# Mutations in a nanobody designed against muconolactone Delta-isomerase

The nanobody covered one helix of an Actinomycetota muconolactone Delta-isomerase, the loop leading into that helix, and a second loop from later in the chain. This surface mixed aliphatic side chains, prolines and a tryptophan with polar and charged groups.

Target sequence: MEFLVRTENTLPPDTPDDVRESLRKGERERAMQLRESGILKRLWRVPGRNATIGLYEAADPAELHDALVSLPMWKWMDITVEALATHPQEKAP

Starting nanobody: EVKLVESGGGLVQPGGSLRLSCAASGRTDIIDFTGWYRQTPGKQRDLVAGILRSGSTTYGDSVKGRFTISRDNTKNTVYLQMNSLKPEDTAVYYCAAFDISVITKPVDGYWGQGTQVTVSS

Folding the sequences together gives this model.
Amino acid sequence: MEFLVRTENTLPPDTPDDVRESLRKGERERAMQLRESGILKRLWRVPGRNATIGLYEAADPAELHDALVSLPMWKWMDITVEALATHPQEKAP
Amino acid sequence: EVKLVESGGGLVQPGGSLRLSCAASGRTDIIDFTGWYRQTPGKQRDLVAGILRSGSTTYGDSVKGRFTISRDNTKNTVYLQMNSLKPEDTAVYYCAAFDISVITKPVDGYWGQGTQVTVSS
């Protein structure tokens, strides 16, 4: 199943810079693992917002949830999920 | 509240090893990040190594490959294994833990008293 996941970062602005950078590093590392496993397919930056859209492929909503909570930034993410189905026009005749 | 107690500092020859311990007590469930910082006279505290709630670790460039941070959740203790010590590693080492709230409360940092590490040639 494919999911379009929007995350908005709510990390407090007074977070110490070293802690913020540690979180960004951990997030990149975990995201790389999710890409290598095939769960995370693509990421987009949302212009003008501290927000990211990701295309995830997971077996079910529970697998997606486990992937999302495994991200170091999860505590500070506002997350919206849209489950997607293959559109008939995308299937070959 | 969180209380941190450092131990394990001391005097060591170059090339030697030390293991620092940071024992946490109180509301340890609120800690998002624990780090070892070091300070030499006249300088600001620098992050040496850190560990996130997720278990992900980070290191300062000057200590990569020589120092290892780890955590024992059953003892609420974070360790810094310091190998191949150099005279420039001489500093006071502080353990710090941060509770990062998304609610209007400012980010809370808890600091230990510090432990001296001296690497003498």
């Amino acid at each position: 199943m494919e999911f379009l996941v929007r995350t908005e970062n709510t990390l407090p602005p007074d977070t110490p810079d070293d802690v913020r950078e540690s979180l960004r590093k951990g997030e990149r590392e975990r995201a790389m693992q999710l890409r290598e496993s095939g769960i995370l397919k693509r990421l987009w930056r949302v212009p003008g917002r501290n927000a990211t859209i990701g295309l995830y492929e997971a077996a079910d909503p529970a697998e997606l949830h486990d992937a999302l909570v495994s991200l170091p930034m999860w505590k500070w993410m506002d997350i919206t999920v849209e489950a997607l189905a293959t559109h008939p026009q995308e299937k070959a005749p | 509240e969180v209380k941190l107690v450092e131990s394990g500092g001391g005097l060591v020859q170059p090339g030697g090893s030390l293991r620092l311990s940071c024992a946490a007590s109180g509301r340890t469930d609120i800690i998002d990040f624990t780090g070892w910082y070091r300070q030499t006279p006249g300088k600001q505290r620098d992050l040496v190594a850190g560990i996130l709630r997720s278990g992900s670790t980070t290191y300062g460039d000057s200590v990569k490959g020589r120092f290892t941070i780890s955590r024992d959740n059953t003892k609420n203790t974070v360790y810094l294994q310091m190998n191949s010590l150099k005279p420039e590693d001489t500093a006071v080492y502080y353990c710090a833990a941060f509770d990062i709230s998304v609610i209007t409360k400012p980010v809370d940092g808890y600091w230990g008293q510090g432990t001296q590490v001296t690497v003498s040639s």

All structures and outcomes here were computed by a predictive model, and none was measured in an assay. Numbering is sequential along each chain and follows no antibody scheme. Each variant carried mutations in the nanobody and was compared with its parent, the best design up to that point.

## F98Y

Phe98 in CDR3 rested against target Pro16 and Val19. Its mutation to tyrosine was predicted to strengthen binding, and the variant became the parent. Tyr98 kept both partners, so the contacts did not explain the benefit of the hydroxyl.

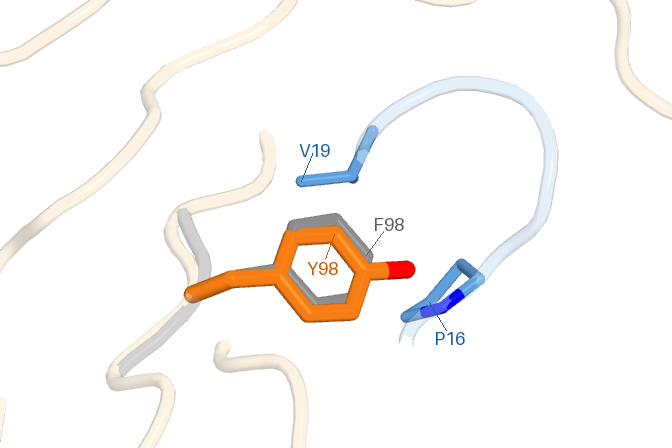
F98Y beside target Pro16 and Val19, with the old side chain gray, the new one orange and target residues blue. Only one of the repeated predictions is pictured each time, with dashes for its possible hydrogen bonds; only those that persist from model to model count as bonds in the text.

## L52F+I100T

Leu52 in CDR2 touched target Ser22 and Leu23. Ile100 in CDR3 lay against target Pro12 and Trp76 and made backbone hydrogen bonds to Lys75 and Trp76. Together the mutations seemed to hurt modelled binding severely. No reliable pose emerged, and although both changed a hydrophobic contact, neither could be blamed individually.

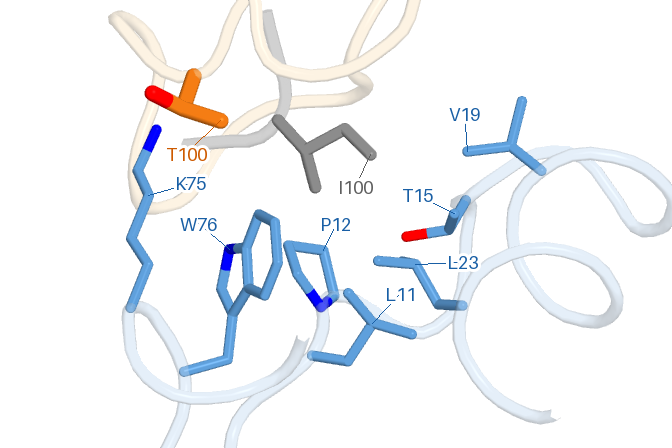
I100T, laid onto the parent's pose, near target Pro12, Lys75 and Trp76.

## S54F+I100Y

Aromatic rings replaced Ser54, which met target Pro72, and Ile100, which met target Pro12 and Trp76. Predicted affinity fell far below the parent's. The nanobody could not be placed with confidence, perhaps because one or both rings lacked room.

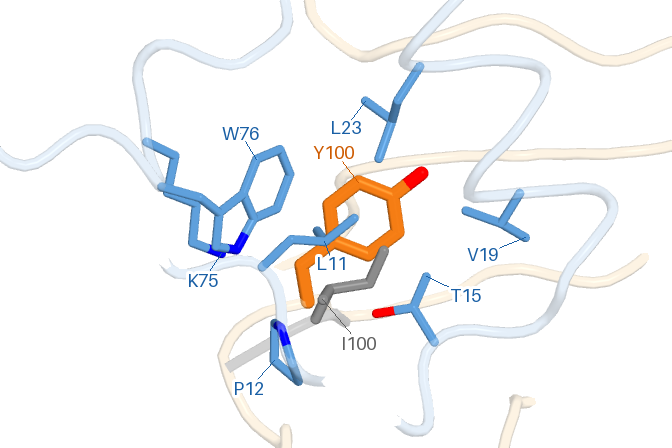
I100Y, superimposed on the parent's pose, near target Pro12, Val19 and Trp76.

## L52T

Leu52, lying against target Ser22 and Leu23, was changed alone to threonine. Weaker binding was predicted. Thr52 reached only Leu23, and nanobody Ser56 lost its hydrogen bond to target Glu29. The shorter, more polar side chain probably seated CDR2 less well on the helix.

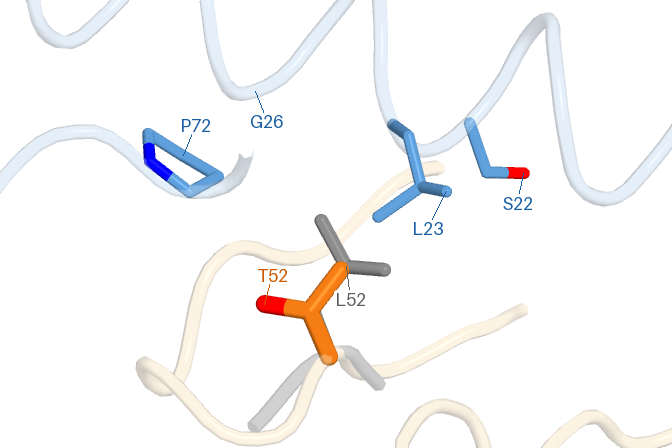
L52T with target Ser22, Leu23, Gly26 and Pro72.

## V102P+D108T

In CDR3, Val102 contacted target Trp76, while Asp108 had no consistent partner. The pair of mutations appeared to help computed binding, and both were carried forward. Pro102 only grazed target Lys75 and Trp76, and Thr108 made no lasting contact. A stiffer loop or the removal of a negative charge may have contributed, but the two were not separated.

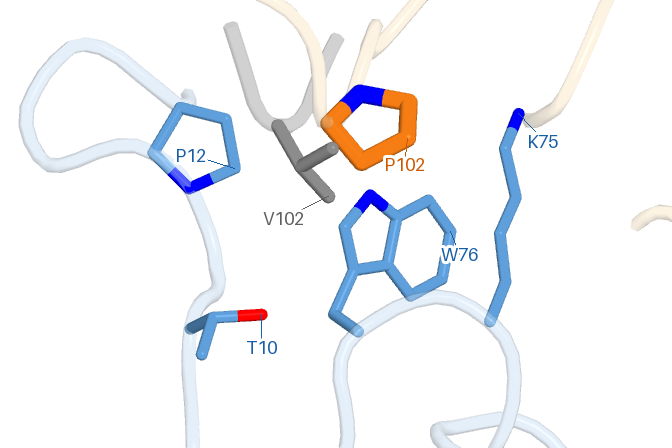
V102P with target Thr10, Pro12, Lys75 and Trp76.

## F33L

Phe33 in CDR1 covered Val19 and Ser22 on the target helix. With leucine there, predicted affinity declined sharply. Leu33 retained only Val19, and framework Leu47 lost target Asp18, although nanobody Val107 gained target Thr15. Leucine probably could not reproduce the broad, flat face of the ring.

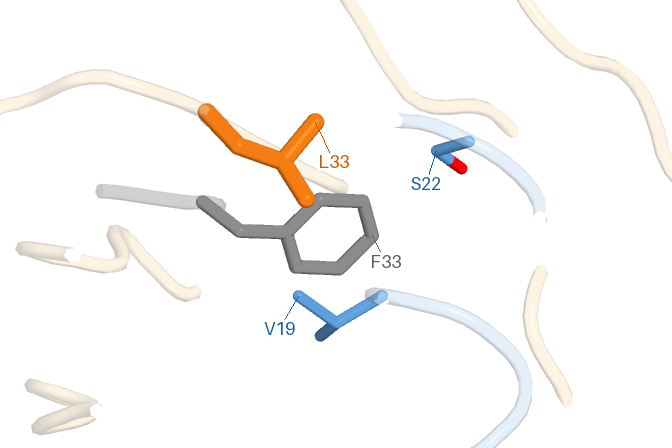
F33L with target Val19 and Ser22.

## F33L+S54T

The same replacement of Phe33, over target Val19 and Ser22, was combined with threonine at Ser54, beside target Pro72. Binding was expected to be much weaker than the parent's. Leu33 reached both helix residues this time, while Thr54 brushed target Ser70 and Pro72. Contacts shifted elsewhere, with nanobody Tyr98 losing target Pro16 and nanobody Ile100 exchanging target Pro12 for Leu23. Since F33L had been costly alone, the effect of S54T remained unclear.

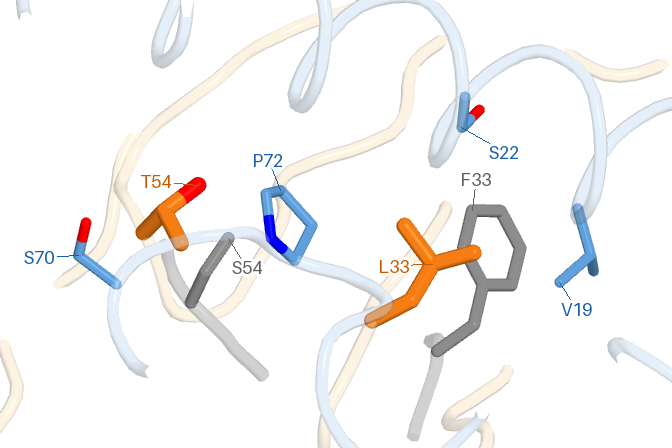
F33L+S54T with target Val19, Ser22, Ser70 and Pro72.

## L52G+I100Q

Glycine replaced Leu52, which touched target Leu23, and glutamine replaced Ile100, which touched target Pro12 and Trp76. The combination seemed very damaging to modelled binding. No dependable pose was found, plausibly because both loops had given up hydrophobic surface.

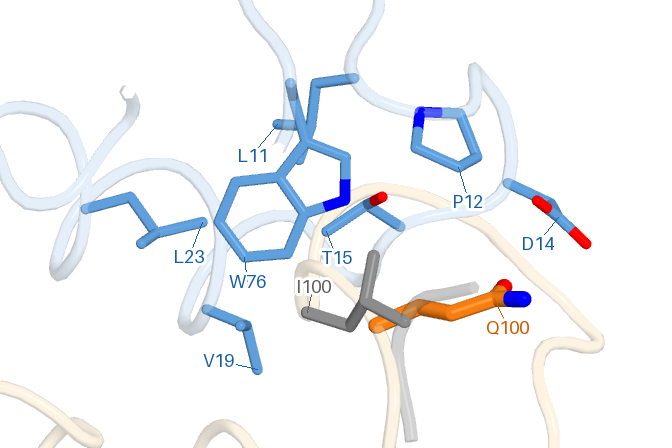
I100Q, laid onto the parent's pose, near target Pro12, Leu23 and Trp76.

## F33I

Isoleucine took the place of the Phe33 ring over target Val19 and Ser22. Computed affinity dropped steeply from the parent's. Ile33 contacted target Val19 and Leu23, and new contacts from nanobody Leu52 to target Pro72 and nanobody Val107 to target Thr15 did not compensate. As with leucine, hydrophobicity without the ring's shape appeared insufficient.

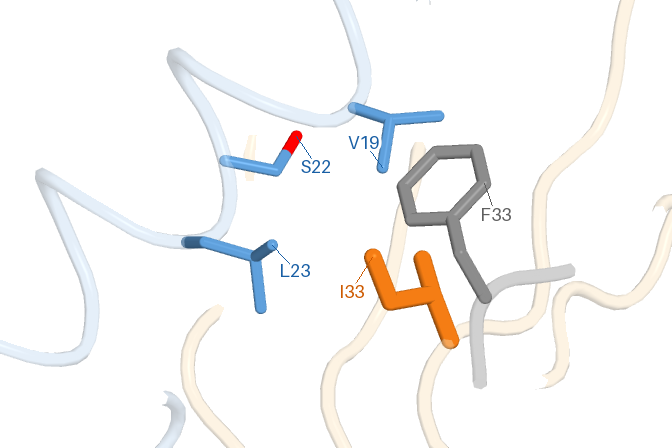
F33I with target Val19, Ser22 and Leu23.

## T57L+P106V

Thr57 in CDR2 made a backbone hydrogen bond to target Lys25, and Pro106 in CDR3 skimmed target Asp14. The mutations were predicted to strengthen binding greatly, and this variant became the parent.

Leu57 kept the backbone bond, and Val106 had no stable partner. Nearby, nanobody Lys105 gained target Pro12, while nanobody Val107 gained target Thr15 and lost its backbone bond to Asp14. Removing the proline may have let CDR3 settle differently, but the credit belonged to the pair.

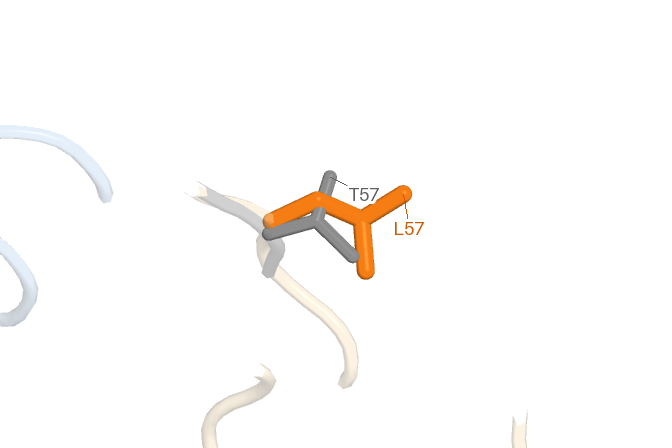
T57L, with no target residue close enough to be drawn.

## T58Y+I100G

Thr58 in CDR2 formed a hydrogen bond with target Ser22, while Ile100 sat against target Pro12 and Trp76. Mutating both appeared to harm predicted binding badly. The model settled on no trustworthy pose. Glycine removed a hydrophobic side chain and tyrosine may have crowded the helix, so either could have been responsible.

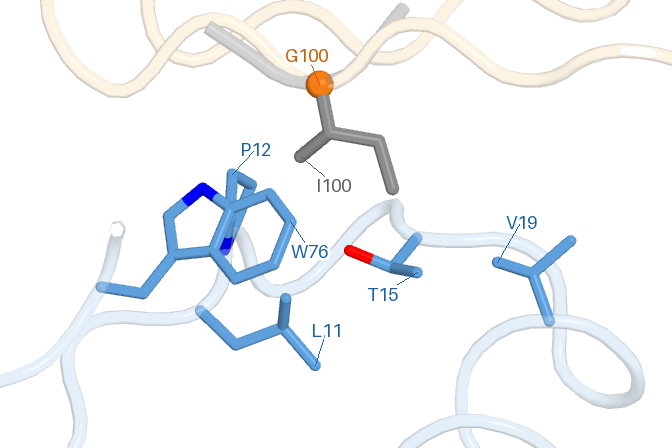
I100G near target Pro12, Val19 and Trp76.

## I100Y

Ile100, adjoining target Pro12 and Trp76 and bonded through its backbone to the latter, was mutated alone to tyrosine. Predicted affinity showed a large decline, and the pose was uncertain. This mutation was therefore enough to disrupt the modelled interface. The site probably suited a medium-sized aliphatic group, a reading consistent with the paired variants carrying threonine, glutamine or glycine there.

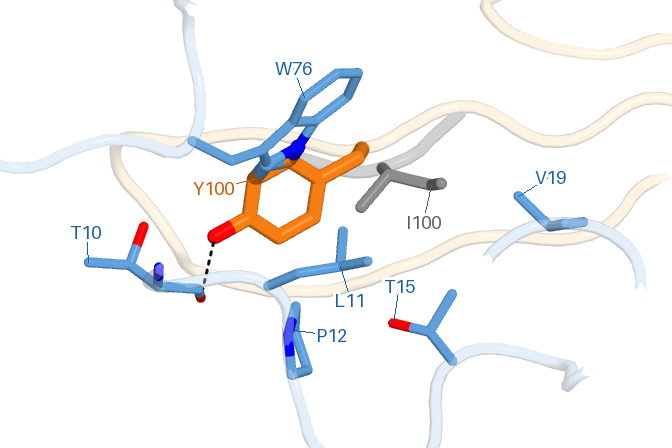
I100Y near target Thr10, Pro12, Val19 and Trp76.

## P102A+K105R

In this parent, Pro102 leaned on target Lys75, and Lys105 hydrogen-bonded to target Thr10 and touched Pro12. Binding was predicted to be essentially unchanged, and the parent was retained. Ala102 still met Lys75, while Arg105 bonded to the Thr10 backbone and lay along Thr10 and Pro12. Both replacements apparently filled much the same roles as the originals.

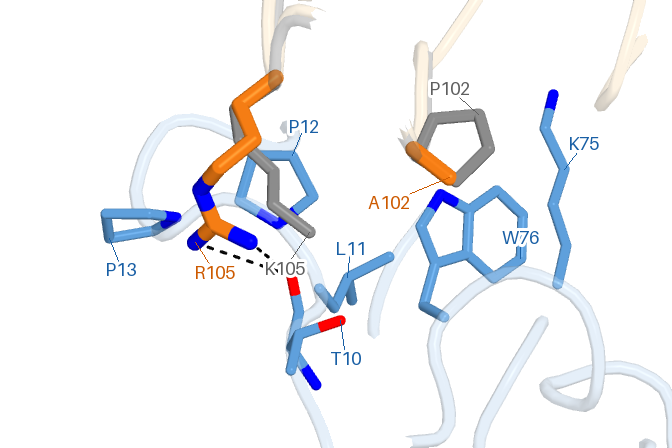
P102A+K105R near target Thr10, Pro12, Lys75 and Trp76.

## D29S+V106G

Neither Asp29 in CDR1 nor Val106 in CDR3 touched the target consistently. Their mutation seemed not to matter for modelled binding and was not carried forward. Ser29 and Gly106 also lacked partners, which probably explained the tolerance.

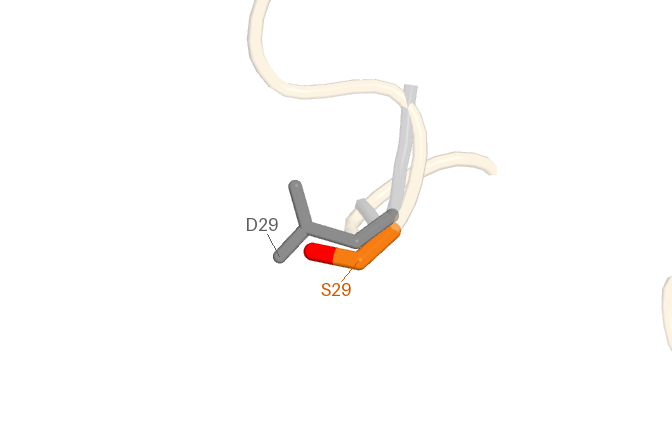
D29S, with no target residue near enough to be shown.

## D32G+L57S

Asp32 in CDR1 formed a salt bridge with target Lys75 and touched Trp76, while Leu57 held the backbone bond to target Lys25. Computed affinity fell far short of the parent's. Ser57 preserved its bond, but Gly32 had no persistent contact, and nanobody Ile100 lost its packing against target Pro12 and Trp76. Losing the salt bridge may have loosened this region, although L57S could also have contributed.

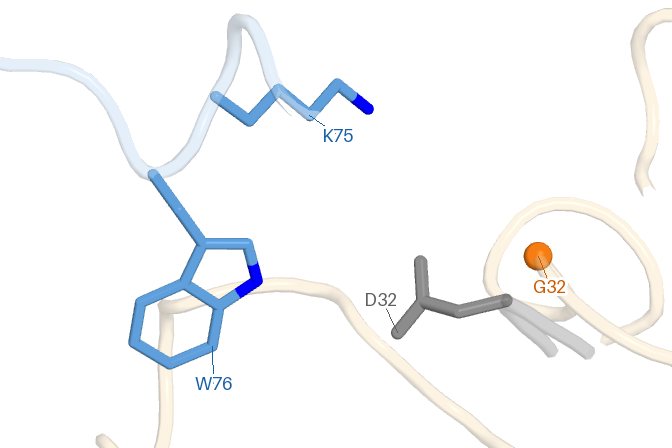
D32G with target Lys75 and Trp76.

## F33Y+K105L

Phe33 lay over target Val19 and Ser22, and Lys105 engaged target Thr10 and Pro12. The mutations were expected to weaken binding. Tyr33 kept both helix contacts, whereas Leu105 kept Pro12 without the hydrogen bond to Thr10. The cost could have come from that missing bond or from accommodating the new hydroxyl.

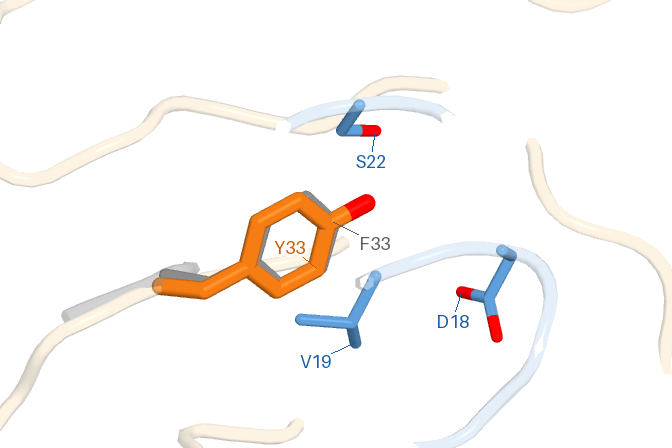
F33Y with target Asp18, Val19 and Ser22.

## D32W

Tryptophan replaced Asp32, the salt-bridge partner of target Lys75 and a neighbour of Trp76. This seemed to hurt predicted binding greatly. Trp32 touched both residues but could not pair with the lysine's charge. Nanobody Arg53 no longer sat near the like-charged Lys75, yet any relief was insufficient. The position probably favored a small acidic group over hydrophobic bulk.

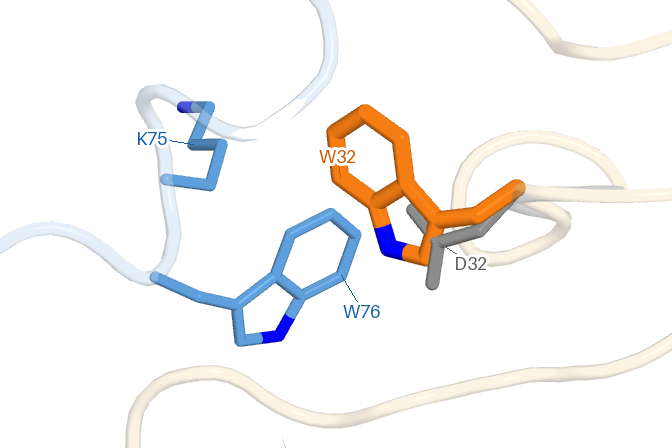
D32W with target Lys75 and Trp76.

## F98Y+V102P+D108T+T57L+P106V

The best design carried these five mutations. Its interface was modelled with confidence, and its predicted binding was far better than that of the starting nanobody.

Final sequence: EVKLVESGGGLVQPGGSLRLSCAASGRTDIIDFTGWYRQTPGKQRDLVAGILRSGSLTYGDSVKGRFTISRDNTKNTVYLQMNSLKPEDTAVYYCAAYDISPITKVVTGYWGQGTQVTVSS

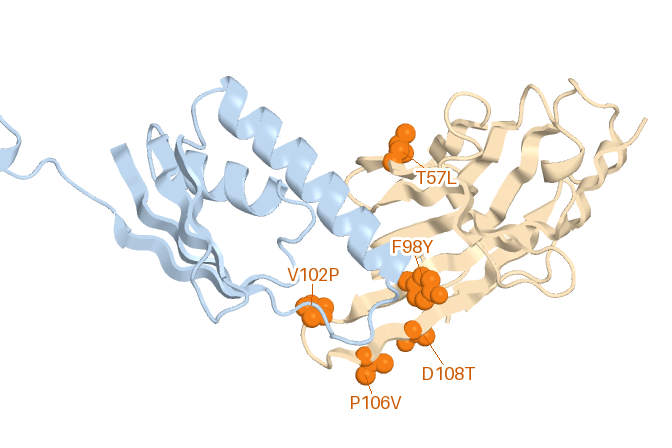
The final complex, with the target pale blue, the nanobody pale orange and side chains differing from the start as orange spheres.

## What the predictions favored

The predictions favored hydrophobic side chains of particular shapes: nanobody Ile100 against target Pro12 and Trp76, Phe33 over target Val19 and Ser22, and Leu52 on target Ser22 and Leu23. At nanobody position 98, tyrosine was preferred to phenylalanine against target Pro16 and Val19.

Among polar contacts, the best supported was the salt bridge from nanobody Asp32 to target Lys75. The final model also held hydrogen bonds from nanobody Tyr37, Ser56, Thr58, Lys105 and the Leu57 backbone to target Asp18, Glu29, Ser22, Thr10 and Lys25, respectively, though their separate value was not established. V102P+D108T and T57L+P106V were favored as pairs, and nanobody positions 29, 102, 105 and 106 tolerated some variation.

The predictions argued against exchanging the nanobody's ring at 33 for a branched aliphatic group, shortening Leu52 to threonine, or giving up the acid at 32. They also favored leaving Ile100 in place, since every variant that altered it lost a reliable pose.